# Mutating an antibody Fv against a HicA family toxin

The target is a type II toxin-antitoxin system HicA family toxin from Alphaproteobacteria.

Target sequence: MTQIEKLYARLVKNRAAMRFADFERILKSFGFTLDRINGSHHIYKHPTVPRRLSIQPRGGQAKPYQIDQFLDMVEEFGLEMKK

Starting Fv, numbered sequentially along each chain: VH: EVQLVESGGGLVQPGGSLRLSCAASGFTSNINLMNWVRQAPGKGLEWVGEILILFNFDTTHYAESVKGRFTISRDDSKNSLYLQMNSLKTEDTAVYYCARFSPFPGRTRIRGNEPDPWGQGTTVTVSS VL: DIVMTQTPLSLSVTPGQPASISCKSSQSVLNSEGYTPLNWVLQKPGQSPQRLIYEGSNRASGVPDRFSGSGSGTDFTLKISRVEAEDVGVYYCMQTLGNTTFGQGTKLEIK

All structures and binding outcomes here are computed, and none has been measured.

## Step 1: VH E50D and VH P103F

Problem: VH E50 forms a salt bridge with target K13, while VH P103 grazes target V12, K13 and N14. How should the E50D/P103F variant rank against the starting design, our initial reference?

Solution: Below the reference in predicted binding. No reliable bound structure emerges. The shorter aspartate may miss the lysine, or phenylalanine may crowd the site, but their effects cannot be separated.

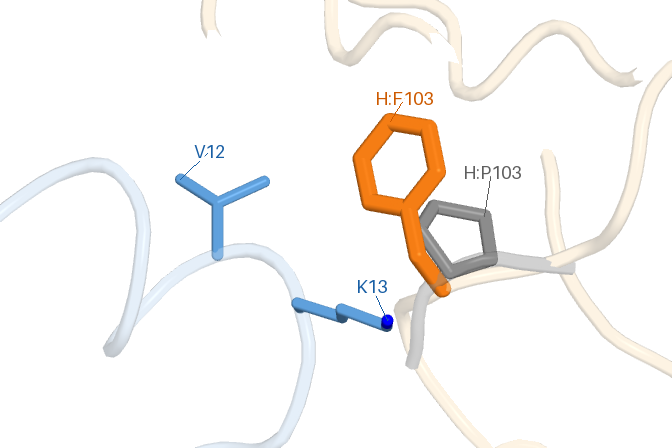
VH P103F beside target V12 and K13, with the old side chain gray, the new one orange and target residues blue. Only one of the repeated predictions is pictured each time, with dashes for its possible hydrogen bonds; the text counts only contacts that most of the models share.

## Step 2: VH P103L and VL Y35F

Problem: VH P103 skims target V12, K13 and N14, and VL Y35 packs against and hydrogen-bonds to target R15. Which binds more tightly, the P103L/Y35F variant or the reference?

Solution: The variant is predicted to, and it becomes the reference. VH L103 packs against target V12 and K13, although VL F35 has no consistent contact here and VH I31 leaves target V12. Leucine's nonpolar packing plausibly outweighs these losses, but neither mutation is tested alone.

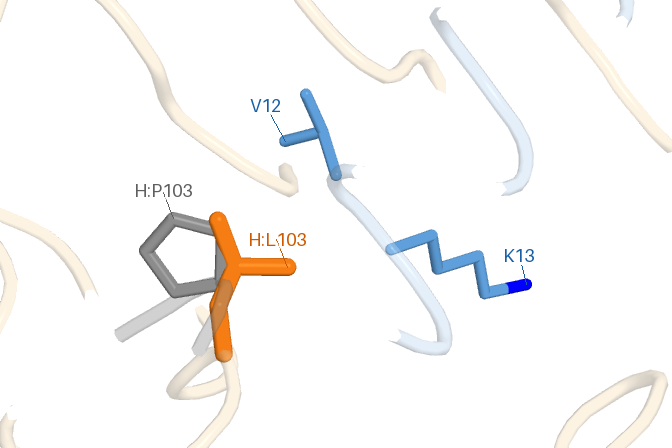
VH P103L with target V12 and K13.

## Step 3: VH R107S and VL L97V

Problem: VH R107 forms a salt bridge with target D68, and VL L97 brushes target N14. How is binding affected by R107S with L97V?

Solution: Hardly at all in the model, so the reference stays. VH S107 hydrogen-bonds to target D72, the VH P105 backbone bonds to target R15, and VL V97 remains peripheral. The new hydrogen bonds may offset the lost salt bridge.

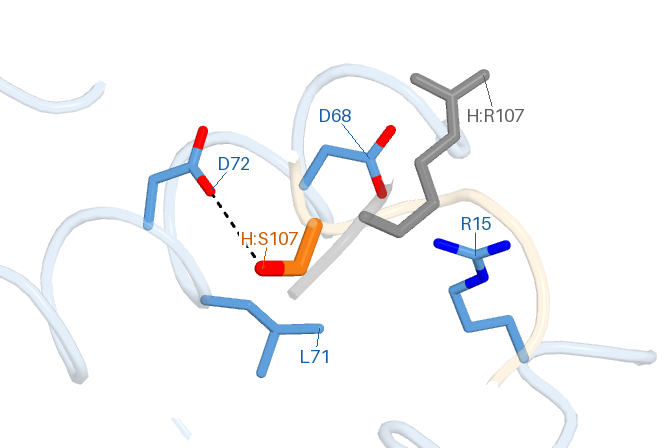
VH R107S with target R15, D68, L71 and D72.

## Step 4: VH L54R

Problem: VH L54 rests against Y8, A9 and V12 on a target helix. Is binding lost with L54R?

Solution: Yes, predicted binding falls sharply, and the Fv cannot be placed with confidence. This largely nonpolar patch probably cannot accommodate arginine's long, charged side chain.

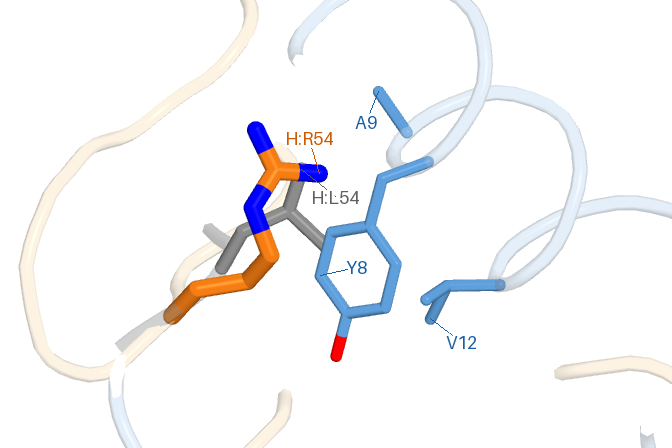
VH L54R with target Y8, A9 and V12.

## Step 5: VH L52I and VH L54N

Problem: Both VH leucines contact target A9, with VH L54 also covering target Y8 and V12. Where should the L52I/N54-bearing variant, made by L52I and L54N, rank?

Solution: Far below the reference in predicted binding, with no dependable structure. Polar asparagine may suit the patch poorly, though isoleucine's different branching could also contribute.

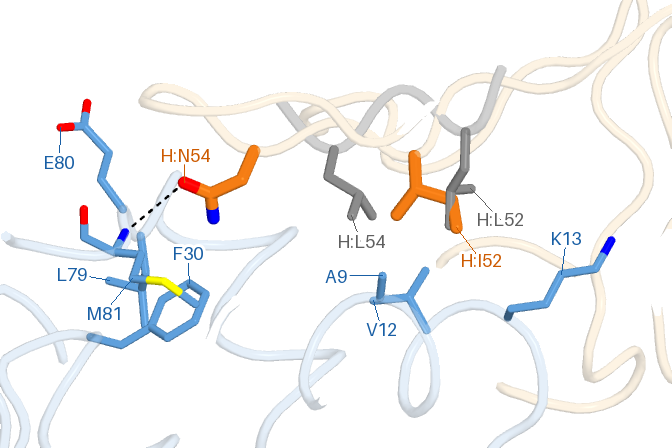
VH L54N and L52I with target A9, V12, K13 and nearby residues.

## Step 6: VH L33F and VH D58T

Problem: VH L33 lies against target K13, and VH D58 just reaches target M1. Compare the L33F/D58T variant with the reference: which binds more tightly?

Solution: The reference does, by prediction. Both new residues keep the old contacts, which leaves the decline unexplained.

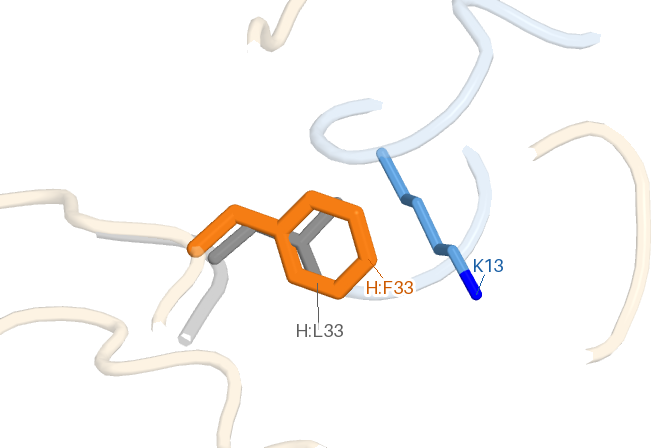
VH L33F with target K13.

## Step 7: VL F35M

Problem: VL F35, in CDR-L1, has no regular partner on the target. How does F35M affect binding?

Solution: It doesn't, really, in the model, and phenylalanine stays. Methionine finds no lasting contact either, suggesting that this side chain contributes little here.

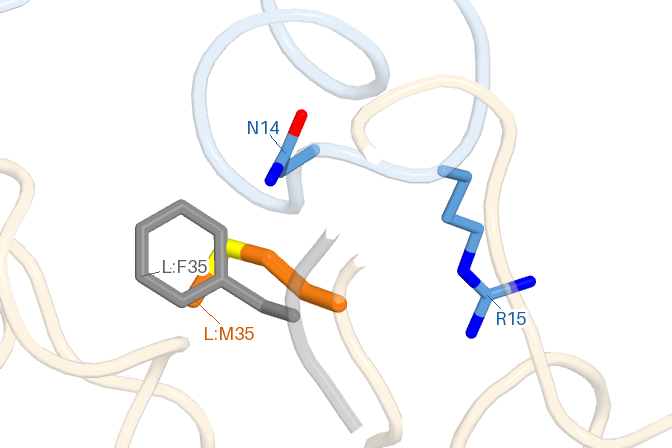
VL F35M with target N14 and R15.

## Step 8: VH L52Y

Problem: VH L52, in CDR-H2, sits against target A9. Is binding lost with L52Y?

Solution: Yes, computed binding drops steeply, and no convincing complex forms. The space opposite this small alanine is probably too tight for tyrosine's ring and hydroxyl.

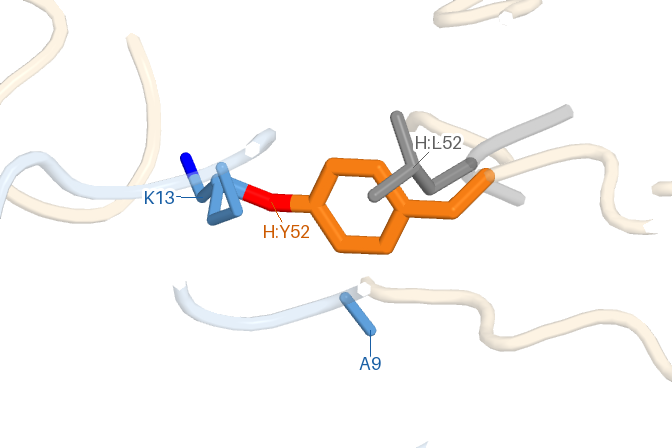
VH L52Y with target A9 and K13.

## Step 9: VH F57I

Problem: VH F57 packs among target M1, E5, Y8 and M81. How should the F57I variant be ranked?

Solution: Below the reference in expected affinity. Isoleucine retains the other partners but loses target Y8, suggesting that the aromatic ring's reach toward this tyrosine matters.

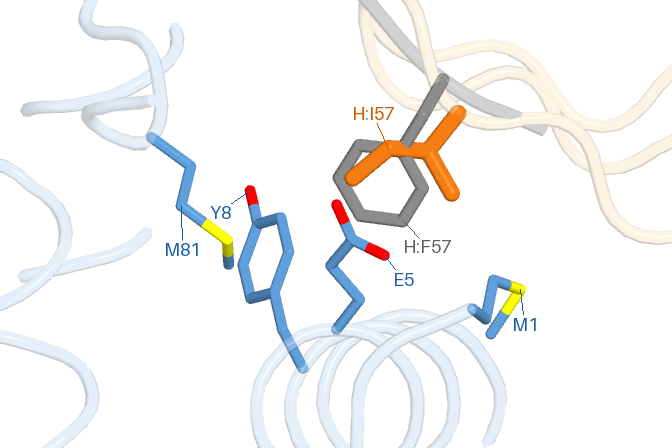
VH F57I with target M1, E5, Y8 and M81.

## Step 10: VH S29A and VH R109Y

Problem: VH S29 hydrogen-bonds to target E75, and VH R109 grazes target D72 and E76. Which binds more tightly, the S29A/R109Y variant or the reference?

Solution: Neither; they look equivalent in the model, so the reference stays. VH A29 loses its hold, VH Y109 leans on target D72, and VL E33 leaves target P64. Gains and losses may cancel.

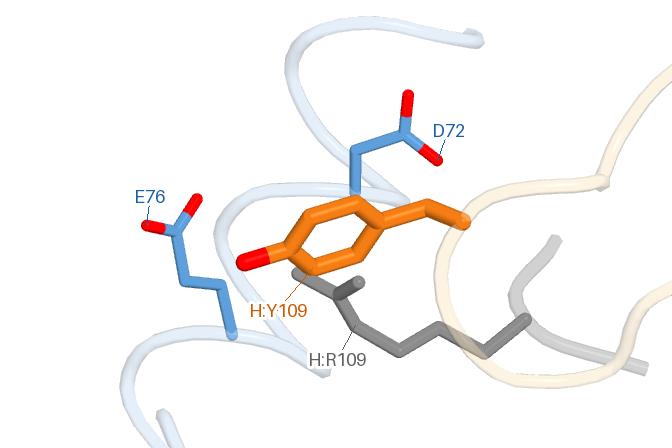
VH R109Y with target D72 and E76, the old binder superimposed on the new pose.

## Step 11: VL P37F

Problem: VL P37, in CDR-L1, makes no sustained target contact. How is binding affected by P37F?

Solution: Positively, according to the prediction, and this variant becomes the reference. VL F37 packs against target N14. The larger ring probably spans a gap that proline leaves open.

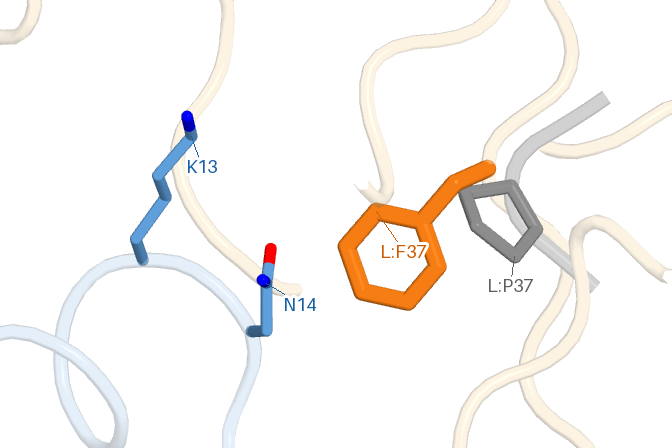
VL P37F with target K13 and N14.

## Step 12: VH I110V

Problem: VH I110 rests on target D72 and E75. Is binding lost with I110V?

Solution: No, predicted binding is preserved, and the reference is unchanged. Valine keeps both contacts, so isoleucine's extra carbon appears dispensable.

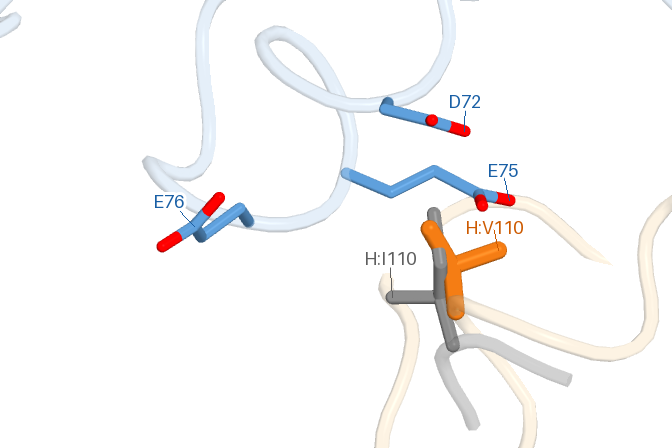
VH I110V with target D72, E75 and E76.

## Step 13: VH L54G and VH F104I

Problem: VH L54 covers target Y8, A9 and V12. VH F104 packs against target N14 and R15 and shares a backbone-to-backbone hydrogen bond with target K13. How should the L54G/F104I variant rank?

Solution: Far below the reference in modelled binding, without a trustworthy pose. Losing leucine's nonpolar surface would fit the other VH 54 results, but F104I may share the blame.

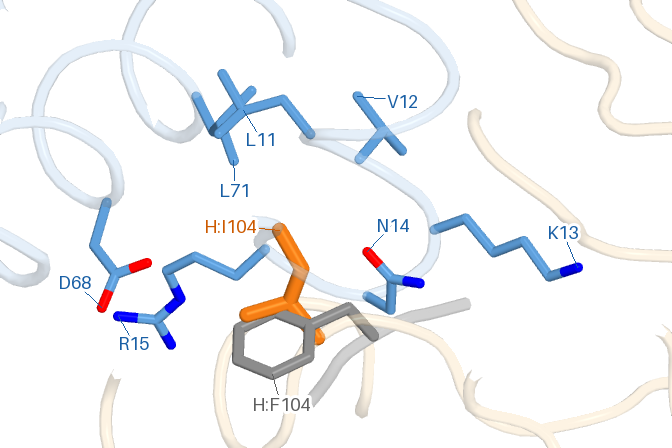
VH F104I with target K13, N14, R15 and nearby residues.

## Step 14: VH F57H and VH R107Y

Problem: VH F57 contacts target E5, Y8 and M81. VH R107 now pairs with target D72, packs against target L71 and hydrogen-bonds to that leucine's backbone. Which binds more tightly, the F57H/R107Y variant or the reference?

Solution: The reference is predicted to. VH H57 and Y107 pack and hydrogen-bond with target E5 and E75, respectively. Nearby contacts shift, with target V12 passing from VH L54 to VH F104. Reduced packing at VH 57 could explain the decline, as with F57I, but so could the lost salt bridge.

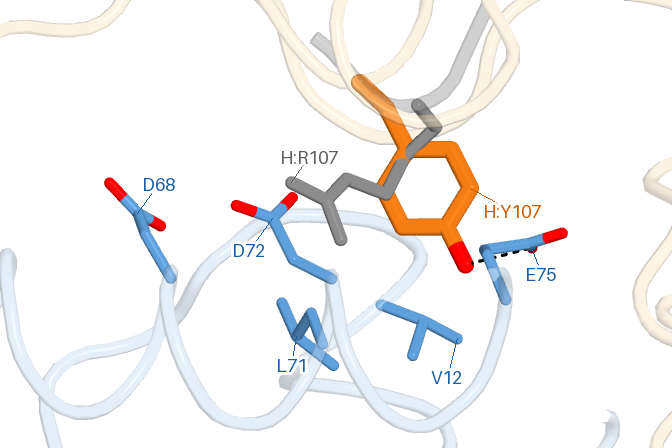
VH R107Y with target V12, D68, L71, D72 and E75.

## Step 15: VL N31Y

Problem: VL N31 hydrogen-bonds to the backbone of target N14. What does N31Y do to binding?

Solution: It weakens predicted binding. Tyrosine packs against target R15 and A16 and bonds to the latter's backbone. VH F104 gains contacts, but VH F57 loses target M81 and VH L103 loses target V12. The bulkier residue may nudge the Fv out of its preferred fit.

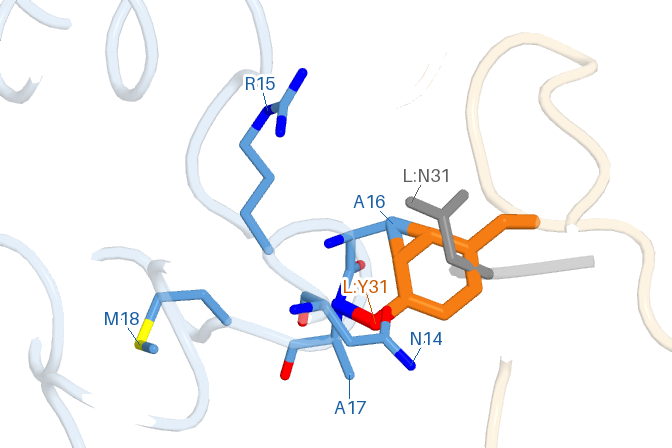
VL N31Y with target N14 through M18, the old binder superimposed on the new pose.

## Step 16: VH F55G

Problem: VH F55 lies against E80 in a target loop. Is binding lost with F55G?

Solution: No, the model shows a large gain, and this variant becomes the reference. Glycine scarcely reaches target E80, but VH N56 now packs there, and VH N30 hydrogen-bonds to the backbone of target L79. Removing the ring, or freeing the backbone, probably lets these neighbours settle closer.

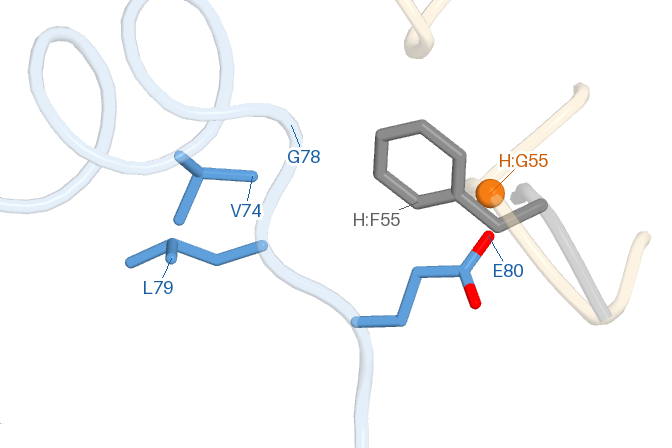
VH F55G with target V74, G78, L79 and E80.

## Step 17: VH N56L

Problem: VH N56 packs against target E80 and hydrogen-bonds to the backbone of target M81. How should the N56L variant rank?

Solution: Below the reference in predicted binding. Leucine still contacts target E80, adding a bond through its own backbone, and VH R107 picks up target D68. The bond to target M81 disappears, suggesting that asparagine's amide is worth more here than a nonpolar side chain.

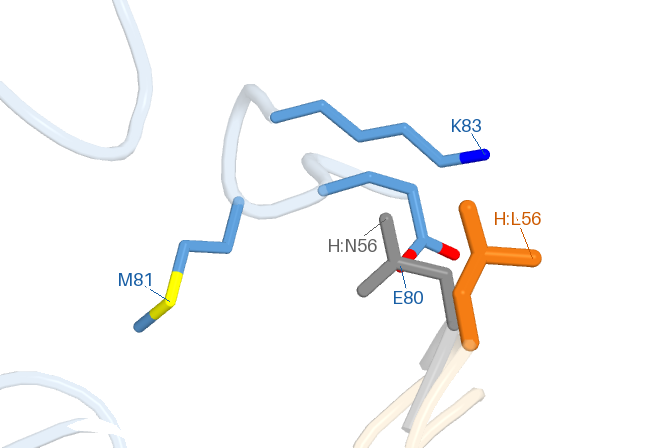
VH N56L with target E80, M81 and K83.

## The resulting design and what the target wants

The best design overall carries VH F55G, VH P103L, VL Y35F and VL P37F. It has a confidently modelled interface and is predicted to bind far better than the start.

Final sequence: VH: EVQLVESGGGLVQPGGSLRLSCAASGFTSNINLMNWVRQAPGKGLEWVGEILILGNFDTTHYAESVKGRFTISRDDSKNSLYLQMNSLKTEDTAVYYCARFSLFPGRTRIRGNEPDPWGQGTTVTVSS VL: DIVMTQTPLSLSVTPGQPASISCKSSQSVLNSEGFTFLNWVLQKPGQSPQRLIYEGSNRASGVPDRFSGSGSGTDFTLKISRVEAEDVGVYYCMQTLGNTTFGQGTKLEIK

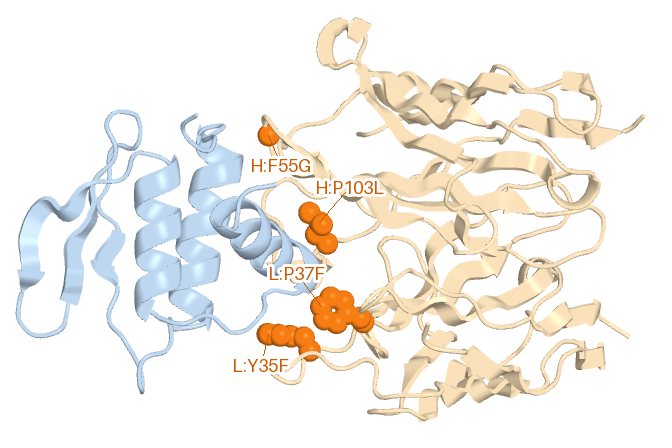
The whole final complex, with the target pale blue, the binder pale orange and side chains that differ from the start as orange spheres.

The predictions favor a nonpolar CDR-H2 core against the target helix bearing Y8, A9 and V12: leucines at VH 52 and 54, and phenylalanine at VH 57. Within that loop, they favor glycine at VH 55 and asparagine at VH 56, which joins VH N30 in bonding to the target backbone around E80.

Along target V12 to R15, the favored design packs with VH L33, L103 and F104 and with VL F37. VL F35 also meets target R15 in the final model. Polar contacts surround this packing: VH E50 and VL E33 pair with target K13 and R15, respectively, and VL N31 bonds to the target N14 backbone. VL 35 and VH 110 tolerate the conservative swaps tried.

The predictions argue against charge at VH 54, and probably against polar or tiny residues there too. They also disfavor tyrosine at VH 52 or VL 31, phenylalanine at VH 55, and giving up the amide at VH 56 or the phenyl ring at VH 57.